# Nanobody substitutions against a DUF3783 protein

A helical phenylalanine near the C terminus marks the site on this target, a DUF3783 domain-containing protein from Eubacteriales. All three CDRs of the starting nanobody meet its ring, and CDR3 continues across a short strand to another helix. Structures and binding effects here are model predictions, and experiments could disagree.

Target: MKARIKKTKEMVLCYHKGNEQLLCLLEKLHVPCQIISDSDLEKTISICLQEREGEQTKSQVEIPEPFLLFSGISQKRFDEILNLLRPDFPKLMKAVVTQHNQNWTVVQLYRELCREQKNFGVHQR

Starting nanobody: QVQLQESGGGLVQAGGSLRVSCAASGRTSSDYIVAWFRQAPGKEREFLAAMRWDGGTKYGDSVRGRFTISRDYAKNSVDLQLDGLRPEDTAVYYCAADPFVTSVSSSMLYRYWGQGTQVTVSS

Predicted complex (target, then binder):
């Protein structure tokens, strides 16, 4: 009975919005990365992590910027990734996947982060 | 280039109160988000509260109604008032700051950290 921790697979869900420099940096880090697109924004994060095929191609929403979701990444590894990304992407939208938020859709999480930033007076781009 | 120093920890009996302070020095601005976390042995860091100069505040669910985050402009500090303390609140209390945090409750996203101050609540 090992109820404490199931070892989770390292994964970065990458909504790159056409930013090839971001993709190149992620490849240099040898980070497991799964590309997500506009058709994935209304899927739950847990479904995206399972690599289930998209059941709908129509998207009524979009995200105007790159957005990264980090799953199963150790703190040490996460710090390495952020240190390499910050010079070129100092305001990259990003989140860590949790047991709670994995049941949210990608777009729901993005919108909540934007709402939270607005409450703290951080300007959206 | 931001240095954070916590103070105000100590030993207190259950039901008591403490105020912990996070003093910031170096290059600071009103854009920084400052947050308090705590960590008990063997547990993950837990979000307690966050605030900015001109923004709102956010509290962790476990401390809502008992802890209050505030800014002390004279000391250039962000303080956390800990009321109704319980033995379960025993932990090292950390402050953290970042000029751009996309989720204020996620400890992994904060760049600058203090060294921590111990709070011990005896029964």
């Amino acid at each position: 009975m090992k109820a404490r921790i199931k070892k989770t697979k390292e994964m970065v869900l990458c909504y790159h919005k056409g930013n090839e420099q971001l993709l190149c940096l992620l490849e240099k880090l040898h980070v497991p990365c799964q590309i997500i697109s506009d058709s994935d924004l209304e899927k739950t994060i847990s479904i995206c992590l399972q690599e289930r095929e998209g059941e709908q191609t129509k998207s009524q929403v979009e995200i105007p910027e790159p957005f990264l979701l980090f799953s199963g990444i150790s703190q040490k590894r996460f710090d390495e990734i952020l240190n390499l990304l910050r010079p070129d992407f100092p305001k990259l939208m990003k989140a860590v996947v949790t047991q709670h938020n994995q049941n949210w859709t990608v777009v729901q999480l993005y919108r909540e982060l934007c709402r939270e930033q607005k409450n703290f007076g951080v300007h959206q781009r | 280039q931001v240095q954070l120093q916590e103070s105000g920890g100590g030993l207190v009996q259950a039901g008591g109160s403490l105020r912990v302070s996070c003093a910031a020095s170096g290059r600071t601005s009103s854009d920084y988000i400052v947050a308090w976390f705590r960590q008990a042995p063997g547990k993950e860091r837990e979000f307690l509260a966050a605030m900015r100069w001109d923004g709102g505040t956010k509290y962790g669910d476990s401390v809502r109604g008992r802890f209050t985050i505030s800014r002390d402009y004279a000391k250039n500090s962000v303080d956390l008032q800990l009321d109704g303390l319980r033995p379960e609140d025993t932990a090292v209390y950390y402050c953290a700051a970042d000029p751009f945090v996309t989720s204020v409750s996620s400890s992994m996203l904060y760049r600058y950290w203090g060294q921590g101050t111990q709070v011990t609540v005896s029964s």

Numbering is sequential along each chain, without an antibody scheme. Substitutions are always in the binder, and each mutant is built on and compared with the template, the best design so far.

## Y32L, S103V, M108R, L109F

In CDR3, M108 rests on target Q75, F78 and V96, L109 meets F78 and K94, and S103 grazes L113 and E116. Y32, in CDR1, has no steady partner. The mutant underperforms heavily in silico and has no reliable pose. Arginine may suit the hydrophobic F78/V96 patch poorly, but four simultaneous substitutions obscure the cause.

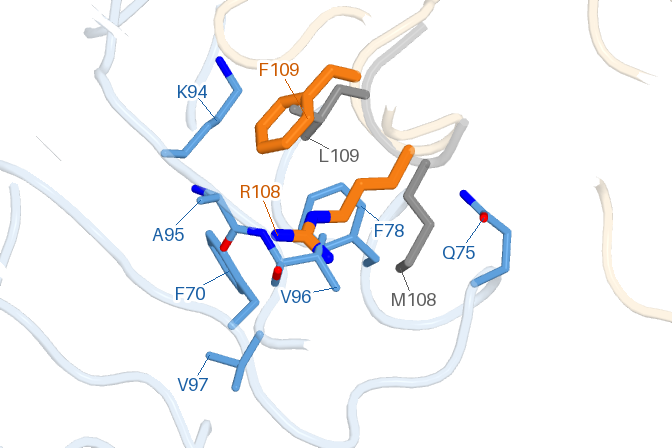
M108R and L109F overlaid on the template pose, with old side chains gray, new ones orange and target residues, including Q75, F78, K94 and V96, blue. In every panel, a dashed line is a polar contact in that particular model; only those that persist from model to model count as bonds in the text.

## R52L, F100Y, T102D, L109I

R52, in CDR2, lies along target F120, G121 and V122 and hydrogen-bonds to the F120 backbone. F100 touches target K91, Q117 and V122, while T102 sits against M93 and K94, bonding to the K94 backbone. L109 covers F78 and K94. In silico, this combination underperforms badly. Its placement is uncertain, though burying aspartate against the strand could be costly.

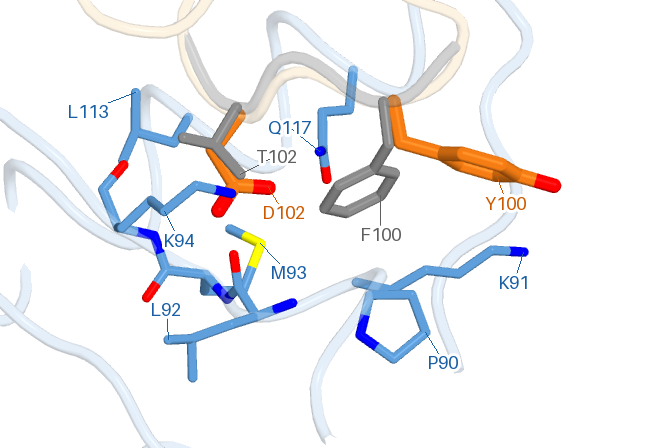
F100Y and T102D overlaid on the template pose near target K91, M93, K94 and Q117.

## F100D, S106N

F100 lies against target K91, Q117 and V122, whereas S106 only brushes V96. The pair underperforms by a wide margin in silico. No dependable pose emerges; trading a large ring for a small charged group is the likelier problem.

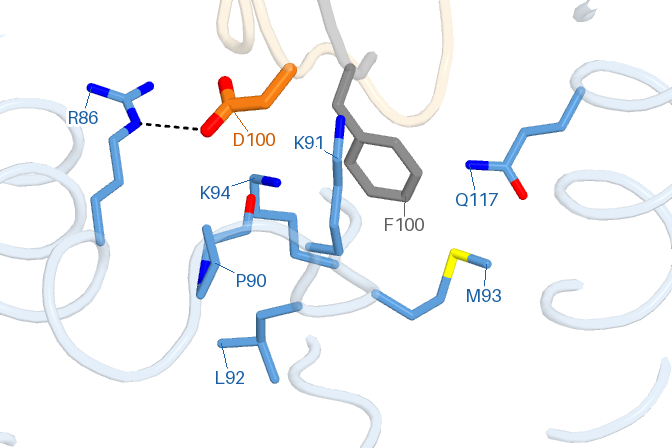
F100D beside target K91, K94 and Q117.

## G56F, R111H

G56, in CDR2, skims target N119 and F120. R111, in CDR3, rests against target R86 despite their like charges. This mutant underperforms in silico, without a convincing pose. Any relief of repulsion may be outweighed by lost packing or by bulk replacing a flexible glycine.

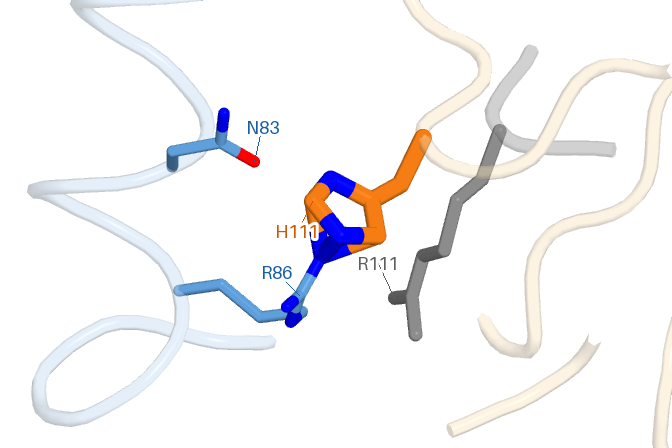
R111H near target N83 and R86.

## F100V, R111Q

Valine shrinks the side chain touching target K91, Q117 and V122, and glutamine neutralizes the one beside R86. The result underperforms in silico and cannot be placed reliably. Removing R111's charge has now twice failed to bring a gain, although partner substitutions could mask one.

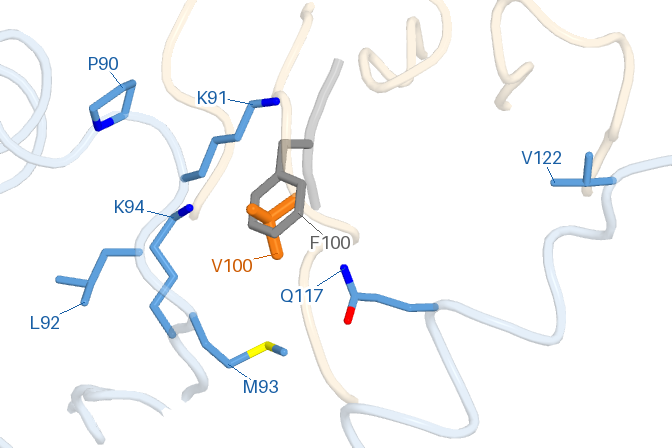
F100V near target K91, Q117 and V122.

## R52G

Glycine removes the side chain that runs along target F120, G121 and V122 and bonds to the F120 backbone. This single substitution outperforms the template in silico and is carried forward. G52 hardly touches F120, but binder A50 now reaches that ring and I33 gains V122, while L109 loses K94. The arginine may have kept its neighbors from settling onto the target.

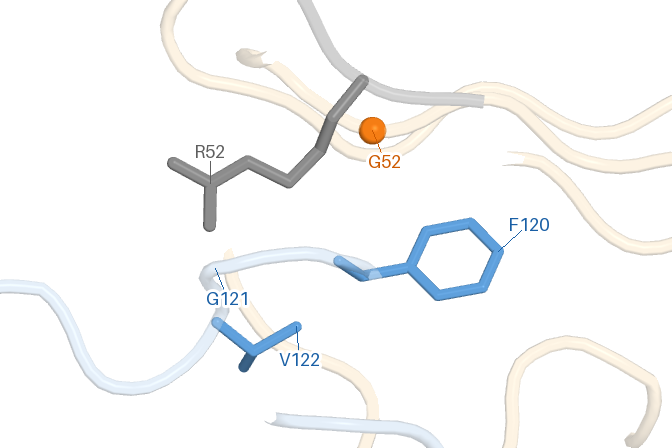
R52G beside target F120, G121 and V122.

## I33L, T57W

I33, in CDR1, contacts target F120 and V122; T57, in CDR2, just reaches F120. Outperforming in silico, the mutant becomes the template. L33 keeps only F120, and W57 merely grazes N119 and F120. Binder L109 regains K94 as F100 loses V122. These contacts do not explain the gain.

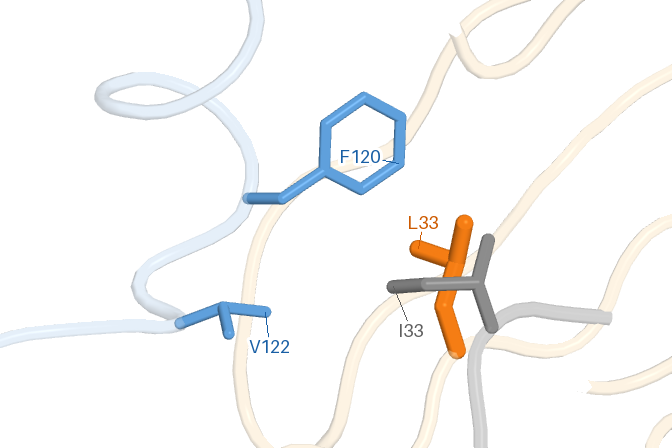
I33L beside target F120 and V122.

## T102Y, V104R, S106L, L109I

T102 holds target M93 and K94, and V104 lies on E116 and F120, its backbone bonded to E116. S106 brushes V96, while L109 meets F78 and K94. Together the substitutions underperform severely in silico. With no trustworthy pose, one guess is that three larger side chains crowd CDR3 away from the target.

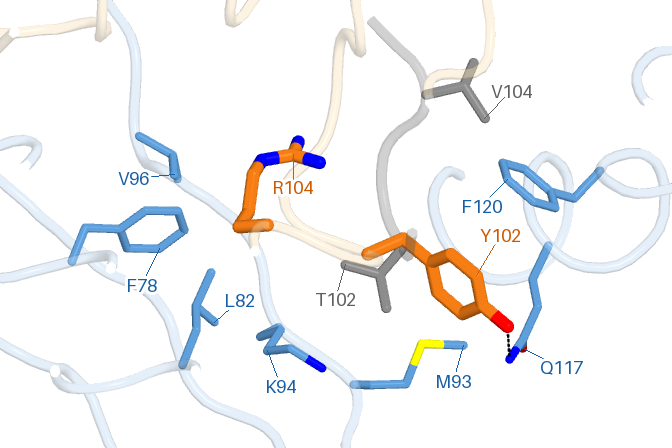
T102Y and V104R near target M93, K94, Q117 and F120.

## D31T, G52T, T102V, L109F

D31, in CDR1, lightly touches target V122, as G52 does F120. T102 bonds to the K94 backbone, and L109 contacts F78 and K94. The mutant underperforms greatly in silico, and its pose is unresolved. Valine mimics threonine's shape but lacks the hydroxyl for that bond; T52 may also refill useful space.

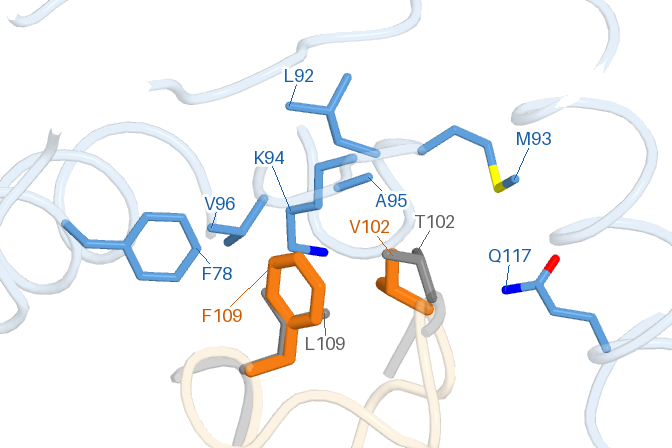
T102V and L109F overlaid on the template pose near target F78, M93, K94 and V96.

## W57T, M108R

W57 skims target N119 and F120. M108 nestles among target I73, Q75, F78 and V96, with a backbone bond to Q75. In silico, the pair underperforms. T57 only grazes F120. R108 bonds to Q75 and the I73 and S74 backbones and still meets F78, but no longer packs against I73 or V96. The new polar bonds may not repay the lost hydrophobic fit, though W57T could contribute.

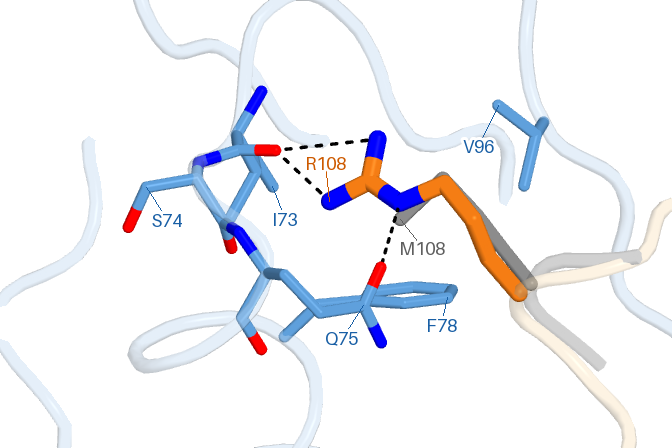
M108R among target I73, S74, Q75, F78 and V96.

## F100D, M108Y

In this template F100 leans on target K91, and M108 fills the patch formed by I73, Q75, F78 and V96. The mutant underperforms sharply in silico. No credible pose remains, perhaps because aspartate removes nonpolar surface while rigid tyrosine cannot follow methionine's shape.

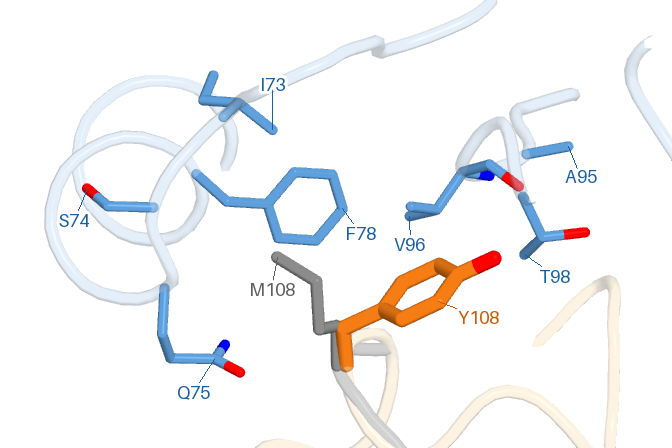
M108Y overlaid on the template pose near target I73, Q75, F78 and V96.

## D54E, P99D

Neither D54 in CDR2 nor P99 in CDR3 has a steady target contact. The pair outperforms in silico and is kept as the template. E54 remains unengaged, but D99 forms a salt bridge with target R86. Binder F100 shifts from K91 onto L82 and R86, and K58 packs against E116. P99D is the likelier contributor, supplying a countercharge and possibly freeing the loop from proline's constraint.

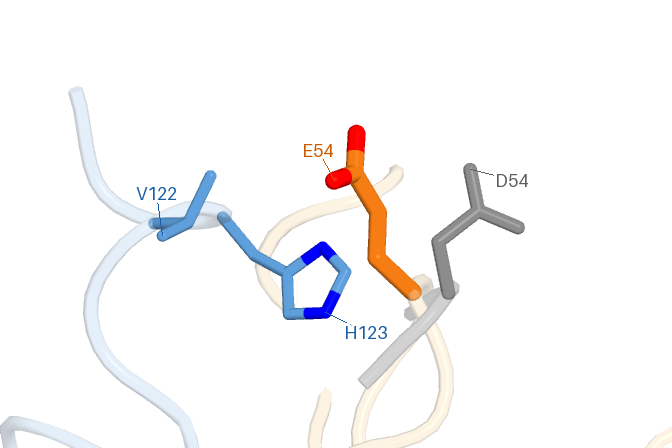
D54E near target V122 and H123.

## L33Y, T102M

L33 touches target F120. T102 now fits against M93 and Q117 and bonds to both the backbone and side chain of K94. This mutant underperforms by a large margin in silico and lacks a reliable pose. Methionine cannot supply threonine's hydroxyl bonds, and tyrosine may crowd F120.

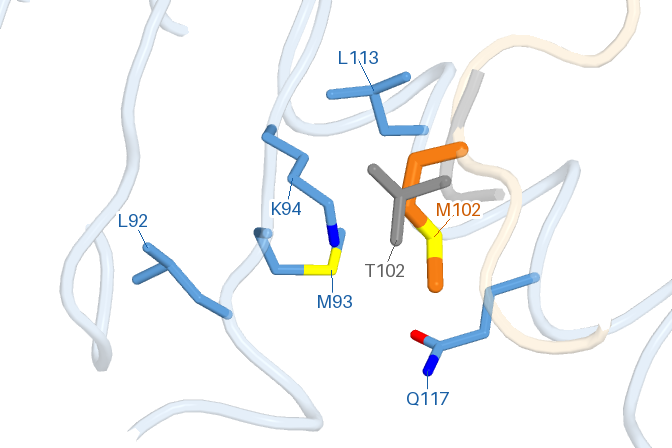
T102M near target M93, K94 and Q117.

## F100N, V104Y

F100 is surrounded by target L82, R86, F89, P90 and K94, while V104 contacts E116 and F120. The substitutions underperform in silico. N100 leaves most of those neighbors for K91 and H123, bonding to H123 and the P90 and L92 backbones. Y104 retains the packing partners but loses the backbone bond to E116. Binder K58 also loses its E116 salt bridge, and W57 its backbone bond to N119. Vacating F100's pocket and disturbing CDR2 could both matter.

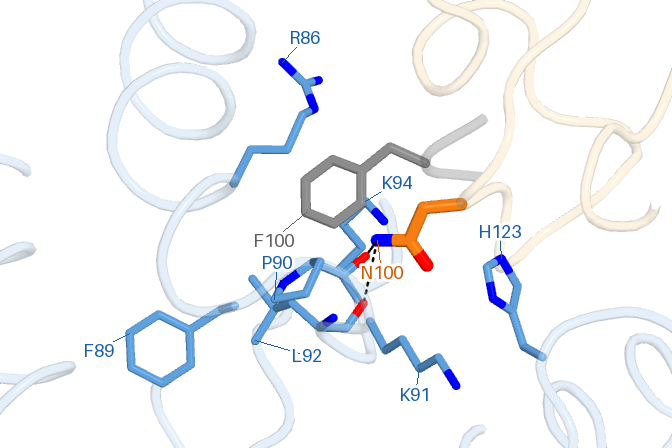
F100N near target R86, F89, P90, K91, L92 and H123.

## M51L, E54N, V101Q, M108Y

M51 and V101 lightly touch target F120 and Q117, respectively, E54 has no partner, and M108 occupies the I73/Q75/F78/V96 patch. In silico, the mutant underperforms drastically. N54 gains F120, G121 and a bond to the N119 backbone, while L51 and Q101 stay peripheral. Y108 keeps only Q75 and F78. Binder L109 picks up V96, but packing of F100 on F89 and K58 on E116 disappears, as does one T102 bond to K94. A poorer CDR3 fit probably outweighs the additions.

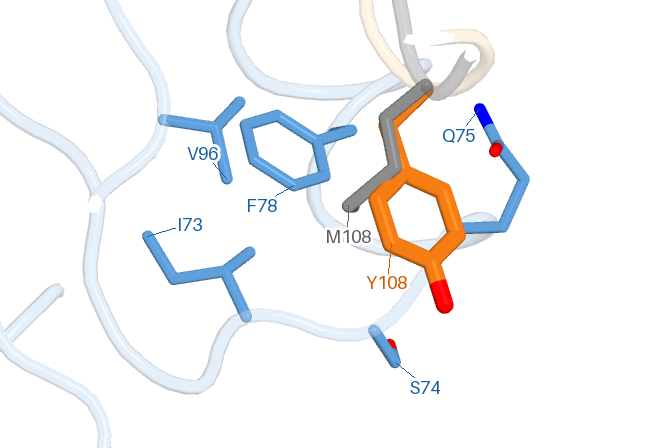
M108Y beside target I73, Q75, F78 and V96.

## L33I, W57T, S103V, L109F

Two reversions affect L33, on target F120, and W57, whose backbone bonds to N119. S103 rests on target A95, and L109 on F78 and K94. The combination outperforms in silico and becomes the template. I33 recovers V122, and T57 keeps the backbone bond. V103 adds L113, and F109 extends onto A95 and V96, although K58 packing on E116, M108 packing on I73 and one T102 bond to K94 are lost. Broader hydrophobic coverage plausibly explains the gain. S103V, L109F and W57T all appeared in losing mutants, so a failed combination does not condemn each member.

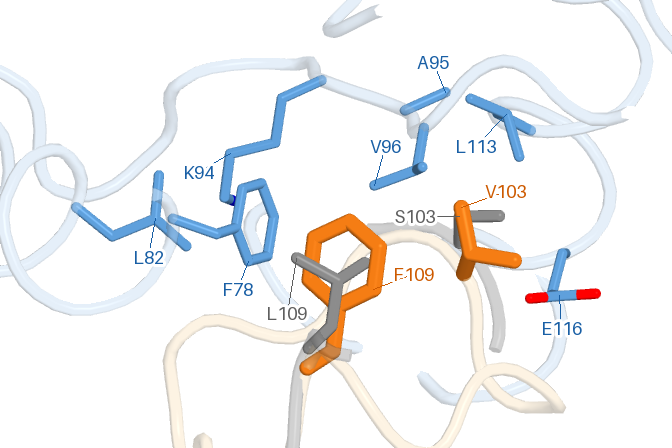
L109F and S103V near target F78, K94, A95, V96 and L113.

## What the predictions favor

The last template is the best overall and far outperforms the starting nanobody in silico, with a confidently modelled interface. It carries R52G, D54E, P99D, S103V and L109F.

Final design: QVQLQESGGGLVQAGGSLRVSCAASGRTSSDYIVAWFRQAPGKEREFLAAMGWEGGTKYGDSVRGRFTISRDYAKNSVDLQLDGLRPEDTAVYYCAADDFVTVVSSSMFYRYWGQGTQVTVSS

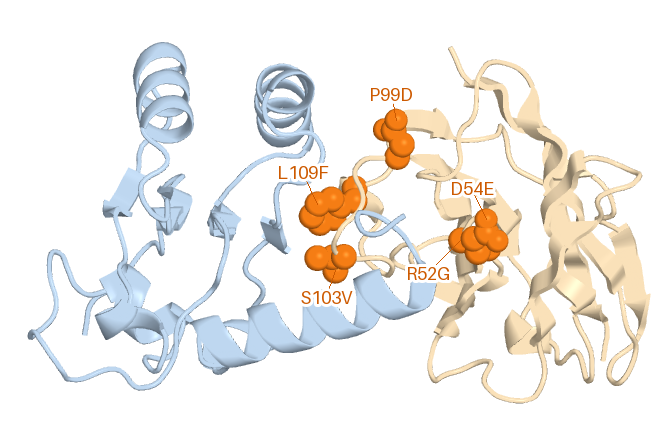
The final complex, with the target pale blue, the binder pale orange and side chains that differ from the start as orange spheres.

The predictions favor compact side chains around target F120: binder I33, A50 and V104, with glycine leaving room at 52, the only substitution tested alone. They also favor charge pairing, with binder D98 and D99 facing target R86 and binder K58 facing E116.

CDR3 carries most of the modelled interface. Binder F100 supplies an aromatic ring among target L82, R86, F89, P90 and L92, and the small, hydroxyl-bearing T102 bonds to the K94 backbone. Hydrophobic V103 covers target A95 and L113, while flexible M108 and aromatic F109 share F78 and V96.

The models argue against polar or smaller residues at binder position 100, losing threonine at 102, bulk at 104, and arginine or tyrosine at 108, although all were tested only in combinations. New hydrogen bonds at the expense of hydrophobic packing repeatedly accompany poorer predicted binding.